Scientist: The target is an SRPBCC family protein from Actinomycetes, or possibly one domain of it: MTFEPATQRIDRVSIVDAPIDAVWATVTSPEGINAELRPYLKMTVPGPFRGRTIADIEPGTRLGRSYFLLFGAVPIDFDDITVAEIDPGRRFREQSTMMSMSRWVHERTLRPLGEDRTEVVDAVSFVPRLPMGLIPGWGAVLRACLSFLFGHRHRRLQAHLAGSGPGADR

The starting design is a 67-residue minibinder: MSEDDDDLTDEEFKQASGKQFVEALADLASGPKNAEKAKKQLKDIVAPYVSDDDFEKFYSAIKKELS

Structure prediction before any mutation:
């Protein structure tokens, strides 16, 4: 008897007071991604991604395994990363499997709001991996953790890039 | 060695106690009567690495999202 848990979904939208090119450079770099995750998670960087950005990766390339370290110290998950799609300067889609998820899709889209602001949209869908996915409420716990994390990521991104242009402080 | 912390094997990952954290999170899913025990377990696992304030922010946010 095979059971597959329901697909869970998370969406997050916010505005970052920075030009779209600055946001794109940040959100596609390992350093920028880790700046979004700090202090709750550290993402390790697999060799093929080291020293590069998502924008440098040919779609369909398997980047290797990233580990997620809770508070920078306790490994709690991993992500076998594949960059599935890129629209340079605008959007990327990761399609992966994780220890906690049998299916993970994360799409981040940027839209310019004039010259000094950028709308950032995250759309995530996932399927919790069995056998944990059979536990009632586990999907809700995962969704709660991820909702917190993506809210935090957006606040970190906003804070990190605030004032990247002189006019942004007016 | 310390500079290679980013290159974990699956066996090293298993040995690093991350499963205990995931199990404590699962206890949180079991209902409110397990919440205080789960919180203590989560805190004990991360206490060497994180301030009490940062843990409380994390935990409070998770509880808010679950409600």
């Amino acid at each position: 008897m095979t059971f597959e848990p329901a697909t869970q979904r998370i969406d997050r939208v916010s505005i970052v007071d920075a030009p779209i090119d600055a946001v794109w450079a940040t959100v596609t770099s390992p350093e920028g991604i880790n700046a979004e995750l700090r202090p709750y998670l550290k993402m390790t960087v697999p060799g093929p991604f080291r020293g590069r950005t998502i924008a440098d990766i040919e779609p369909g390339t398997r980047l290797g395994r990233s580990y997620f370290l809770l508070f920078g110290a306790v490994p709690i998950d991993f992500d076998d990363i594949t960059v599935a799609e890129i629209d340079p300067g605008r959007r990327f889609r990761e399609q992966s499997t994780m220890m906690s998820m049998s299916r993970w899709v994360h799409e981040r889209t940027l839209r310019p709001l004039g010259e000094d602001r950028t709308e950032v949209v995250d759309a995530v869908s996932f399927v919790p991996r069995l056998p944990m996915g059979l536990i009632p409420g586990w999907g809700a716990v995962l969704r709660a953790c991820l909702s917190f994390l993506f809210g935090h990521r957006h606040r970190r991104l906003q804070a990190h890039l605030a004032g990247s242009g002189p006019g942004a402080d007016r | 060695m310390s500079e290679d912390d980013d290159d974990l094997t699956d066996e090293e990952f298993k040995q690093a106690s991350g499963k205990q954290f995931v199990e404590a999170l699962a206890d949180l899913a079991s209902g409110p009567k397990n919440a205080e025990k789960a919180k203590k377990q989560l805190k004990d696992i991360v206490a060497p690495y994180v301030s009490d304030d940062d843990f409380e922010k994390f935990y409070s946010a998770i509880k808010k999202e679950l409600s």

Where do they meet?

Colleague: On a largely hydrophobic surface. The target offers strand residues such as Y67, L70, V74, P75 and I76, and a helical stretch with W138, V141, A144 and F148. Its K42, R50 and R65 add positive charge. All structures and binding outcomes here come from computation, not measurement.

Scientist: What happens when the binder takes D6A and F58E?

Colleague: This mutant is predicted to bind far worse. The binder's loop residue D6 originally forms a salt bridge with target K42, while F58, in helix 4, rests against target Y40, F71 and F148. The mutant has no reliable pose. Putting a charge among aromatic rings is probably costly, but the lost salt bridge could also matter. The starting design remains the running best.

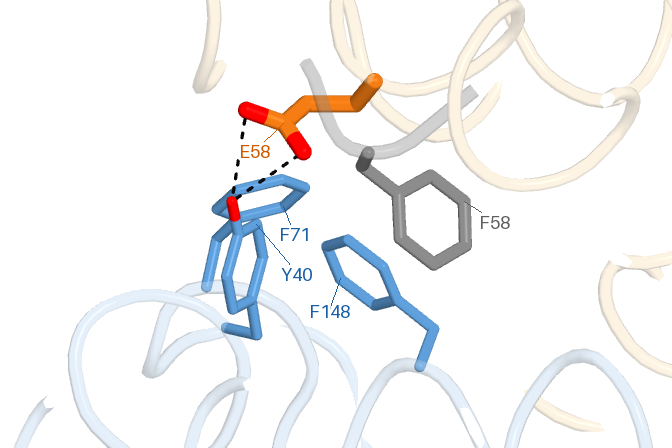
F58E beside target Y40, F71 and F148, with the old side chain gray, the new one orange and target residues blue. Throughout, dashed lines are the polar contacts of just the one model drawn; the text follows the consensus of the predictions, so the two can differ.

Scientist: And G18A with A26Y?

Colleague: Predicted binding is about the same. In a binder loop, A18 reaches target I76 and M99, where glycine only skims the surface. In helix 2, Y26 trades alanine's contact with target W138 for I135. Gains and losses may cancel, and neither change is kept.

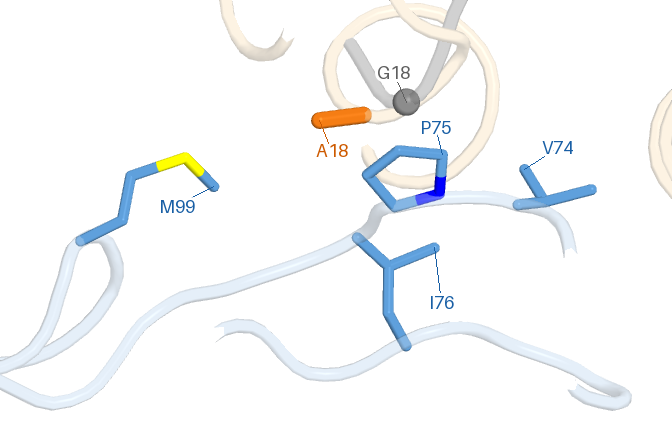
G18A with target V74, P75, I76 and M99.

Scientist: What about L8A and L66K?

Colleague: Together they are expected to reduce affinity. The binder's loop residue L8 lies against target Y67 and P75, and L66, in helix 4, against target A140, V141 and A144. The mutant's placement is uncertain. Shrinking one leucine and charging the other could each spoil hydrophobic packing, so the blame can't be assigned. Both leucines stay.

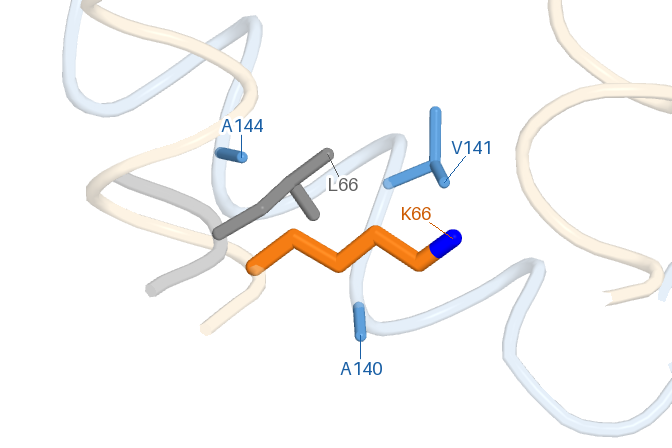
L66K with target A140, V141 and A144.

Scientist: How does V22F fare?

Colleague: Its predicted effect is neutral. The larger helix 2 side chain keeps target W138 and adds M99, but binder A29 and I62 lose contact with target G137 and F148, respectively. The ring seems tolerated without net benefit, so valine stays.

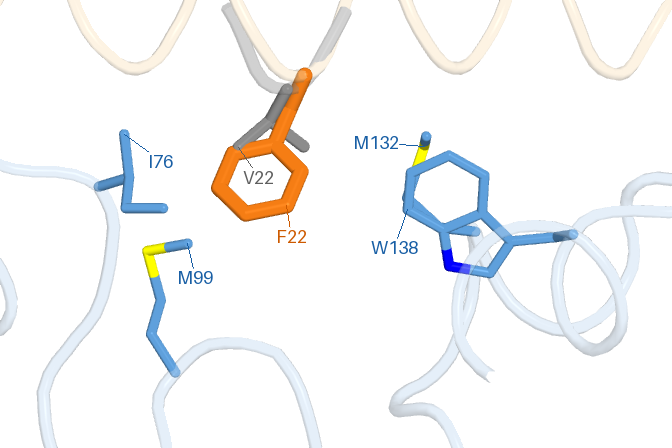
V22F with target I76, M99, M132 and W138.

Scientist: And M1L, at the binder's N-terminus?

Colleague: Affinity is expected to hold level. Neither residue touches the target consistently. Elsewhere, binder D6 gains hydrogen bonds to target V45 and R50 while a little packing is lost. The change is dropped.

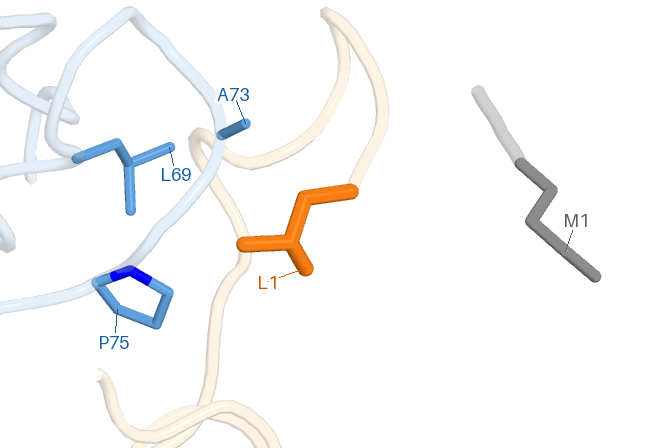
M1L near target L69, A73 and P75, with the old binder superposed on the new pose.

Scientist: What does D5N do?

Colleague: It is predicted to bind about as well. The loop aspartate only brushes target T44, whereas asparagine hydrogen-bonds to target K42 and touches L69. Exposed hydrogen bonds compete with water, which may explain the lack of gain. D5 stays.

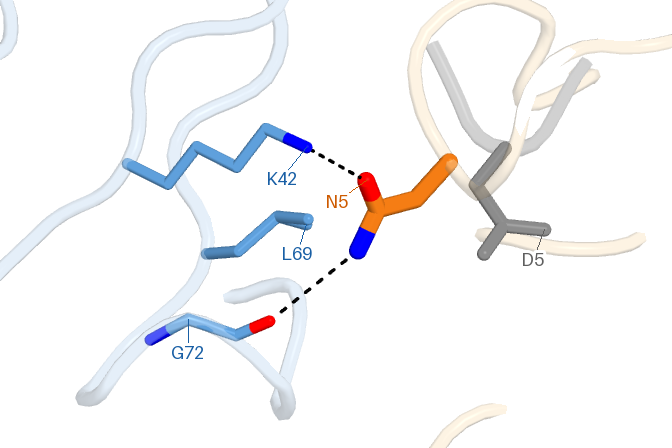
D5N with target K42, L69 and G72.

Scientist: What about I45L, in helix 3?

Colleague: That mutant is expected to be a much stronger binder, and becomes the running best. Both side chains sit against target V74. Binder S17 gains a hydrogen bond to the target's P75 backbone, F58 reaches target L70, and E65 reaches target F148, while binder D6 and D10 lose contacts. Leucine suits helices better and may seat this one more comfortably, but the contacts alone don't explain so large an effect.

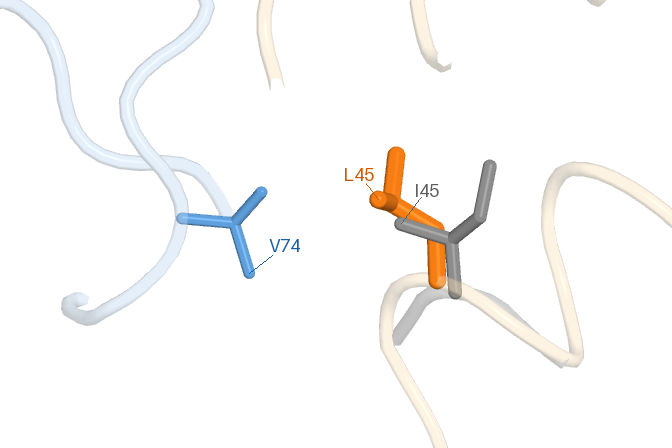
I45L beside target V74.

Scientist: With that carried forward, what about A61G?

Colleague: It is predicted to strengthen binding, giving a new running best. Alanine in helix 4 presses on target F148, while glycine hardly reaches it, and the binder's S17 hydrogen bond disappears. Removing the methyl might give the ring room, though lost contacts offer no clear explanation.

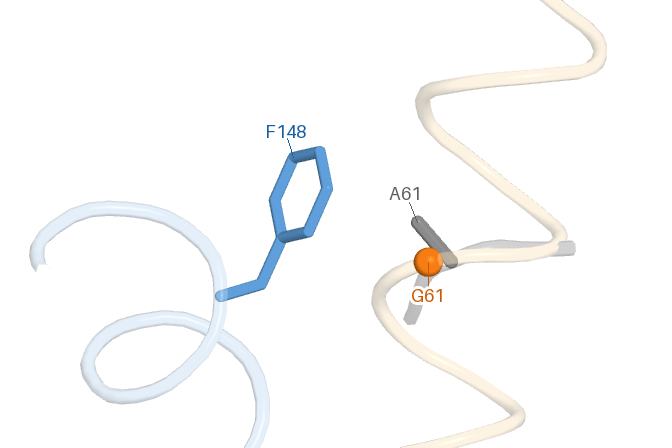
A61G beside target F148.

Scientist: How does M1L behave on this background?

Colleague: No real change in affinity is predicted. The binder's first residue lacks a lasting target contact either way, so methionine stays.

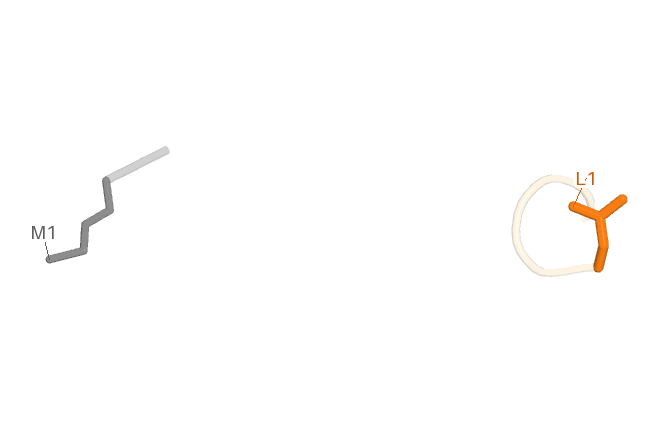
M1L with the old binder superposed on the new pose and no target residue close enough to draw.

Scientist: And S17Y with G18P?

Colleague: The predicted effect is positive, and both join the running best. The original loop residues only graze the target around P75. Now Y17 lies against target I76 and M99, and P18 against target V74, although binder L8 loses its backbone hydrogen bond to target Y67 and L25 leaves target C145. Tyrosine may cover hydrophobic surface while proline stiffens the loop, but neither can be credited alone.

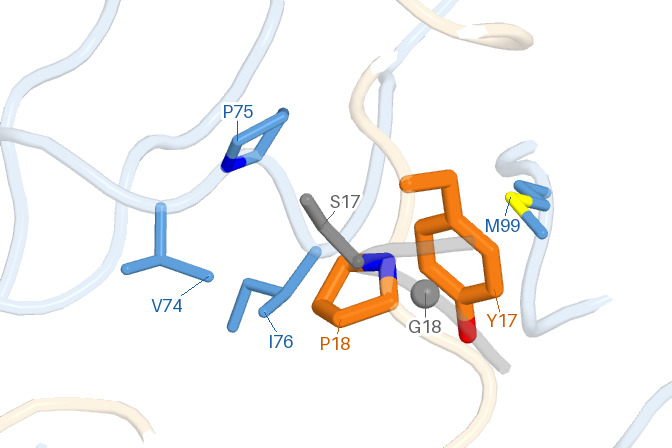
S17Y and G18P with target V74, P75, I76 and M99.

Scientist: What comes of D6E?

Colleague: Binding is predicted to stay much the same. Here the binder's aspartate touches target T44 and V45 and hydrogen-bonds to V45 and R50. The longer glutamate makes only glancing contact, suggesting those bonds contribute little. The change isn't kept.

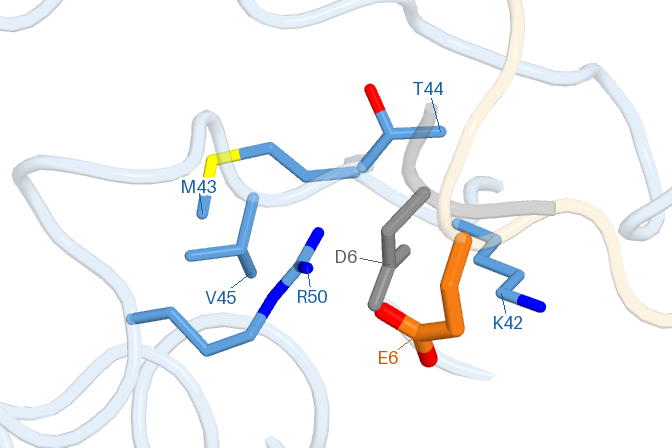
D6E with target K42, M43, T44, V45 and R50.

Scientist: And M1L alongside the altered loop?

Colleague: The predicted effect is again neutral. Leucine just brushes target K42 and G72, where methionine has no regular partner, and binder D5 gains packing against K42. The running best stands.

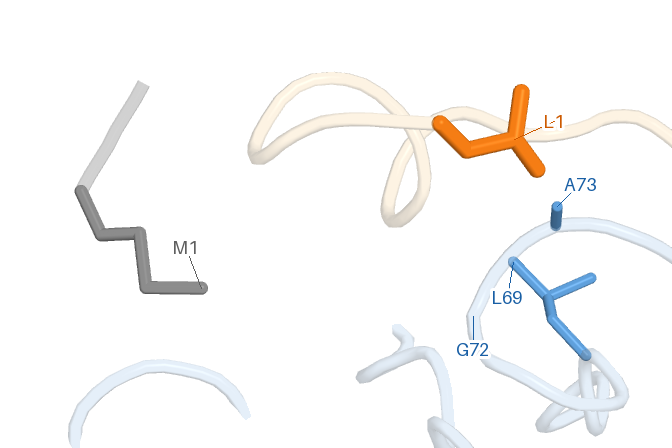
M1L near target L69, G72 and A73, with the old binder superposed on the new pose.

Scientist: What about F13L, in helix 1?

Colleague: It is expected to be a weaker binder. Phenylalanine spans target Y67, P75, I76, D77, F78 and M99, while leucine retains only Y67 and F78. Binder D6 and D7 also lose their bonds to target R50, and D10 its backbone bond to target Y67. The broad ring probably fills this patch and steadies the neighbouring loop, so F13 stays.

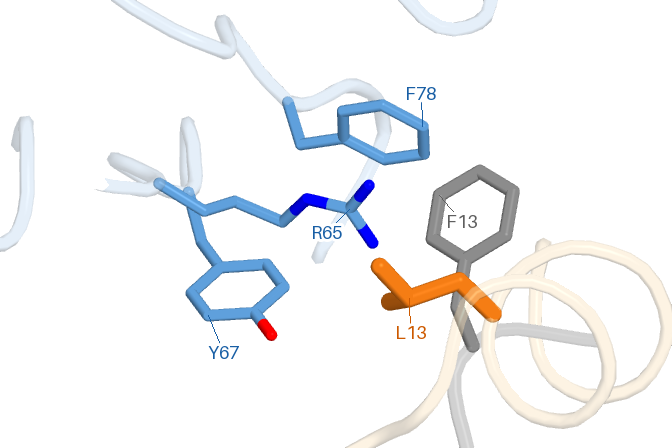
F13L with target R65, Y67 and F78, the old binder superposed on the new pose.

Scientist: How does the binder respond to E65K?

Colleague: Its affinity is expected to be about unchanged. In helix 4, a salt bridge with target R12 gives way to like charges close together, yet lysine still lies along target A144, S147 and F148. That packing may matter more than the charge. Glutamate is retained.

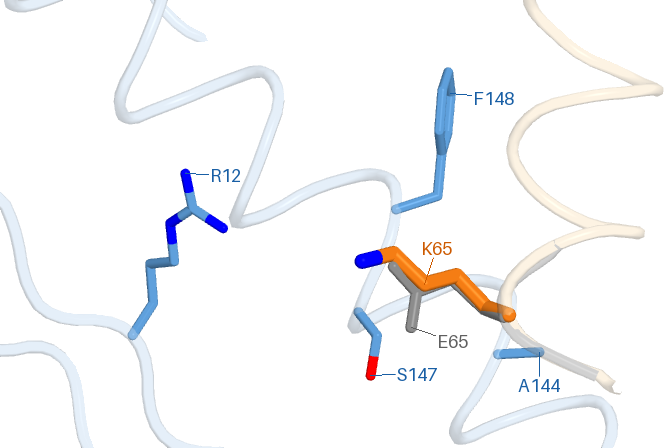
E65K with target R12, A144, S147 and F148.

Scientist: And I62V?

Colleague: It is predicted to bind similarly. The smaller helix 4 residue keeps target C145 and F148 and also touches A144. Either branched hydrophobic side chain seems adequate, and isoleucine stays.

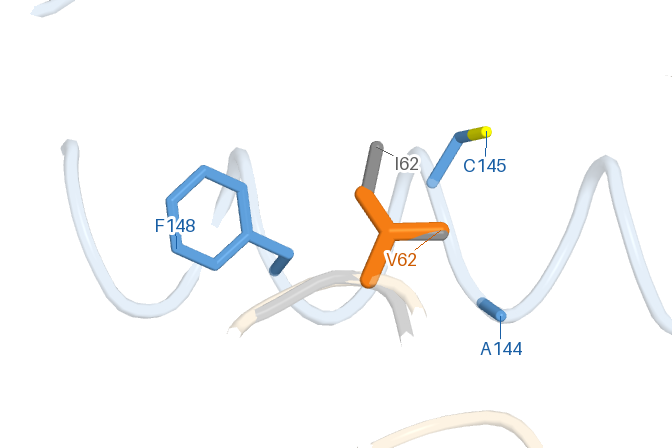
I62V with target A144, C145 and F148.

Scientist: What about D5V with A26L?

Colleague: The pair leaves predicted binding roughly where it is. Binder V5 replaces a salt bridge to target K42 with packing on K42 and L69. L26 reaches target M132, I135 and W138, where alanine scarcely meets W138, but binder V22 loses M132. These trades may offset each other, and neither change is kept.

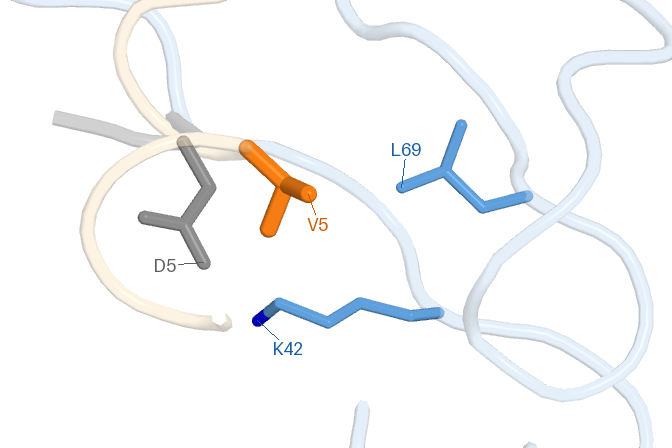
D5V with target K42 and L69.

Scientist: And A16N?

Colleague: Its predicted effect is negligible. Both helix 1 side chains rest on target P75, and the amide finds no hydrogen-bond partner on the target. Alanine stays.

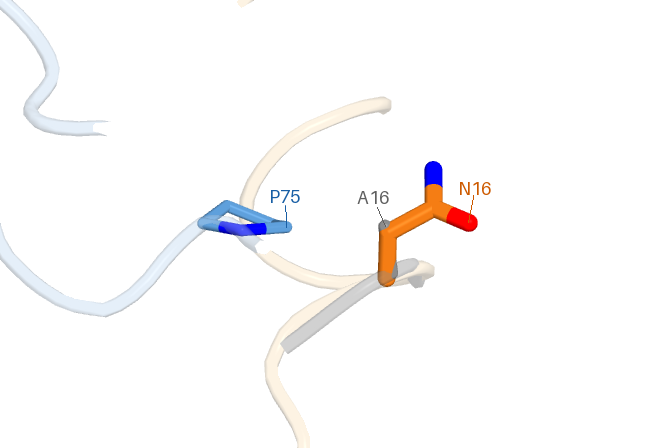
A16N beside target P75.

Scientist: Which design comes out best overall?

Colleague: The one carrying S17Y, G18P, I45L and A61G. It has a confidently modelled interface and is predicted to bind far better than the start.

Its sequence is: MSEDDDDLTDEEFKQAYPKQFVEALADLASGPKNAEKAKKQLKDLVAPYVSDDDFEKFYSGIKKELS

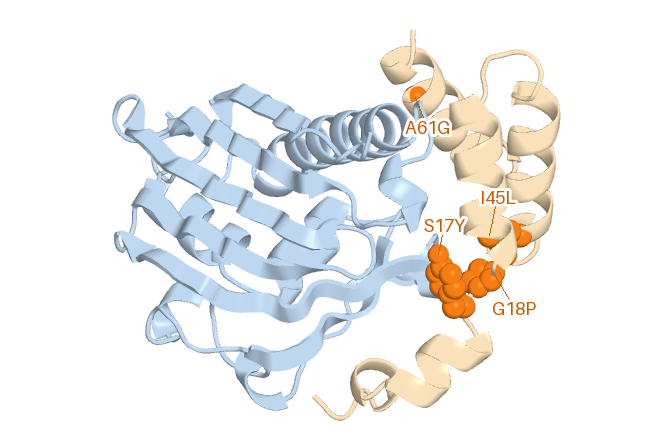
The final complex, with the target pale blue, the binder pale orange and side chains that differ from the start as orange spheres.

Scientist: So what does this target want from a binder?

Colleague: The predictions favor well-fitted hydrophobic coverage. On the binder, that means phenylalanine at 13 for the target's Y67 and F78 patch, leucine at 45 against target V74, and the Y17 and P18 pair over target V74, I76 and M99. Glycine is preferred to alanine at binder position 61, beside target F148.

Binder F21, L25, V46, Y49, F58, I62 and L66 supply further hydrophobic contact. Acidic binder residues complement the target's lysine and arginines, though those at 5, 6 and 65 tolerate some substitution, and extra bulk at 22 or 26 shows no predicted gain.

The predictions argue against shrinking F13 to leucine. They also suggest avoiding charge at binder positions 58 and 66, though each of those changes comes paired with another that could share the blame.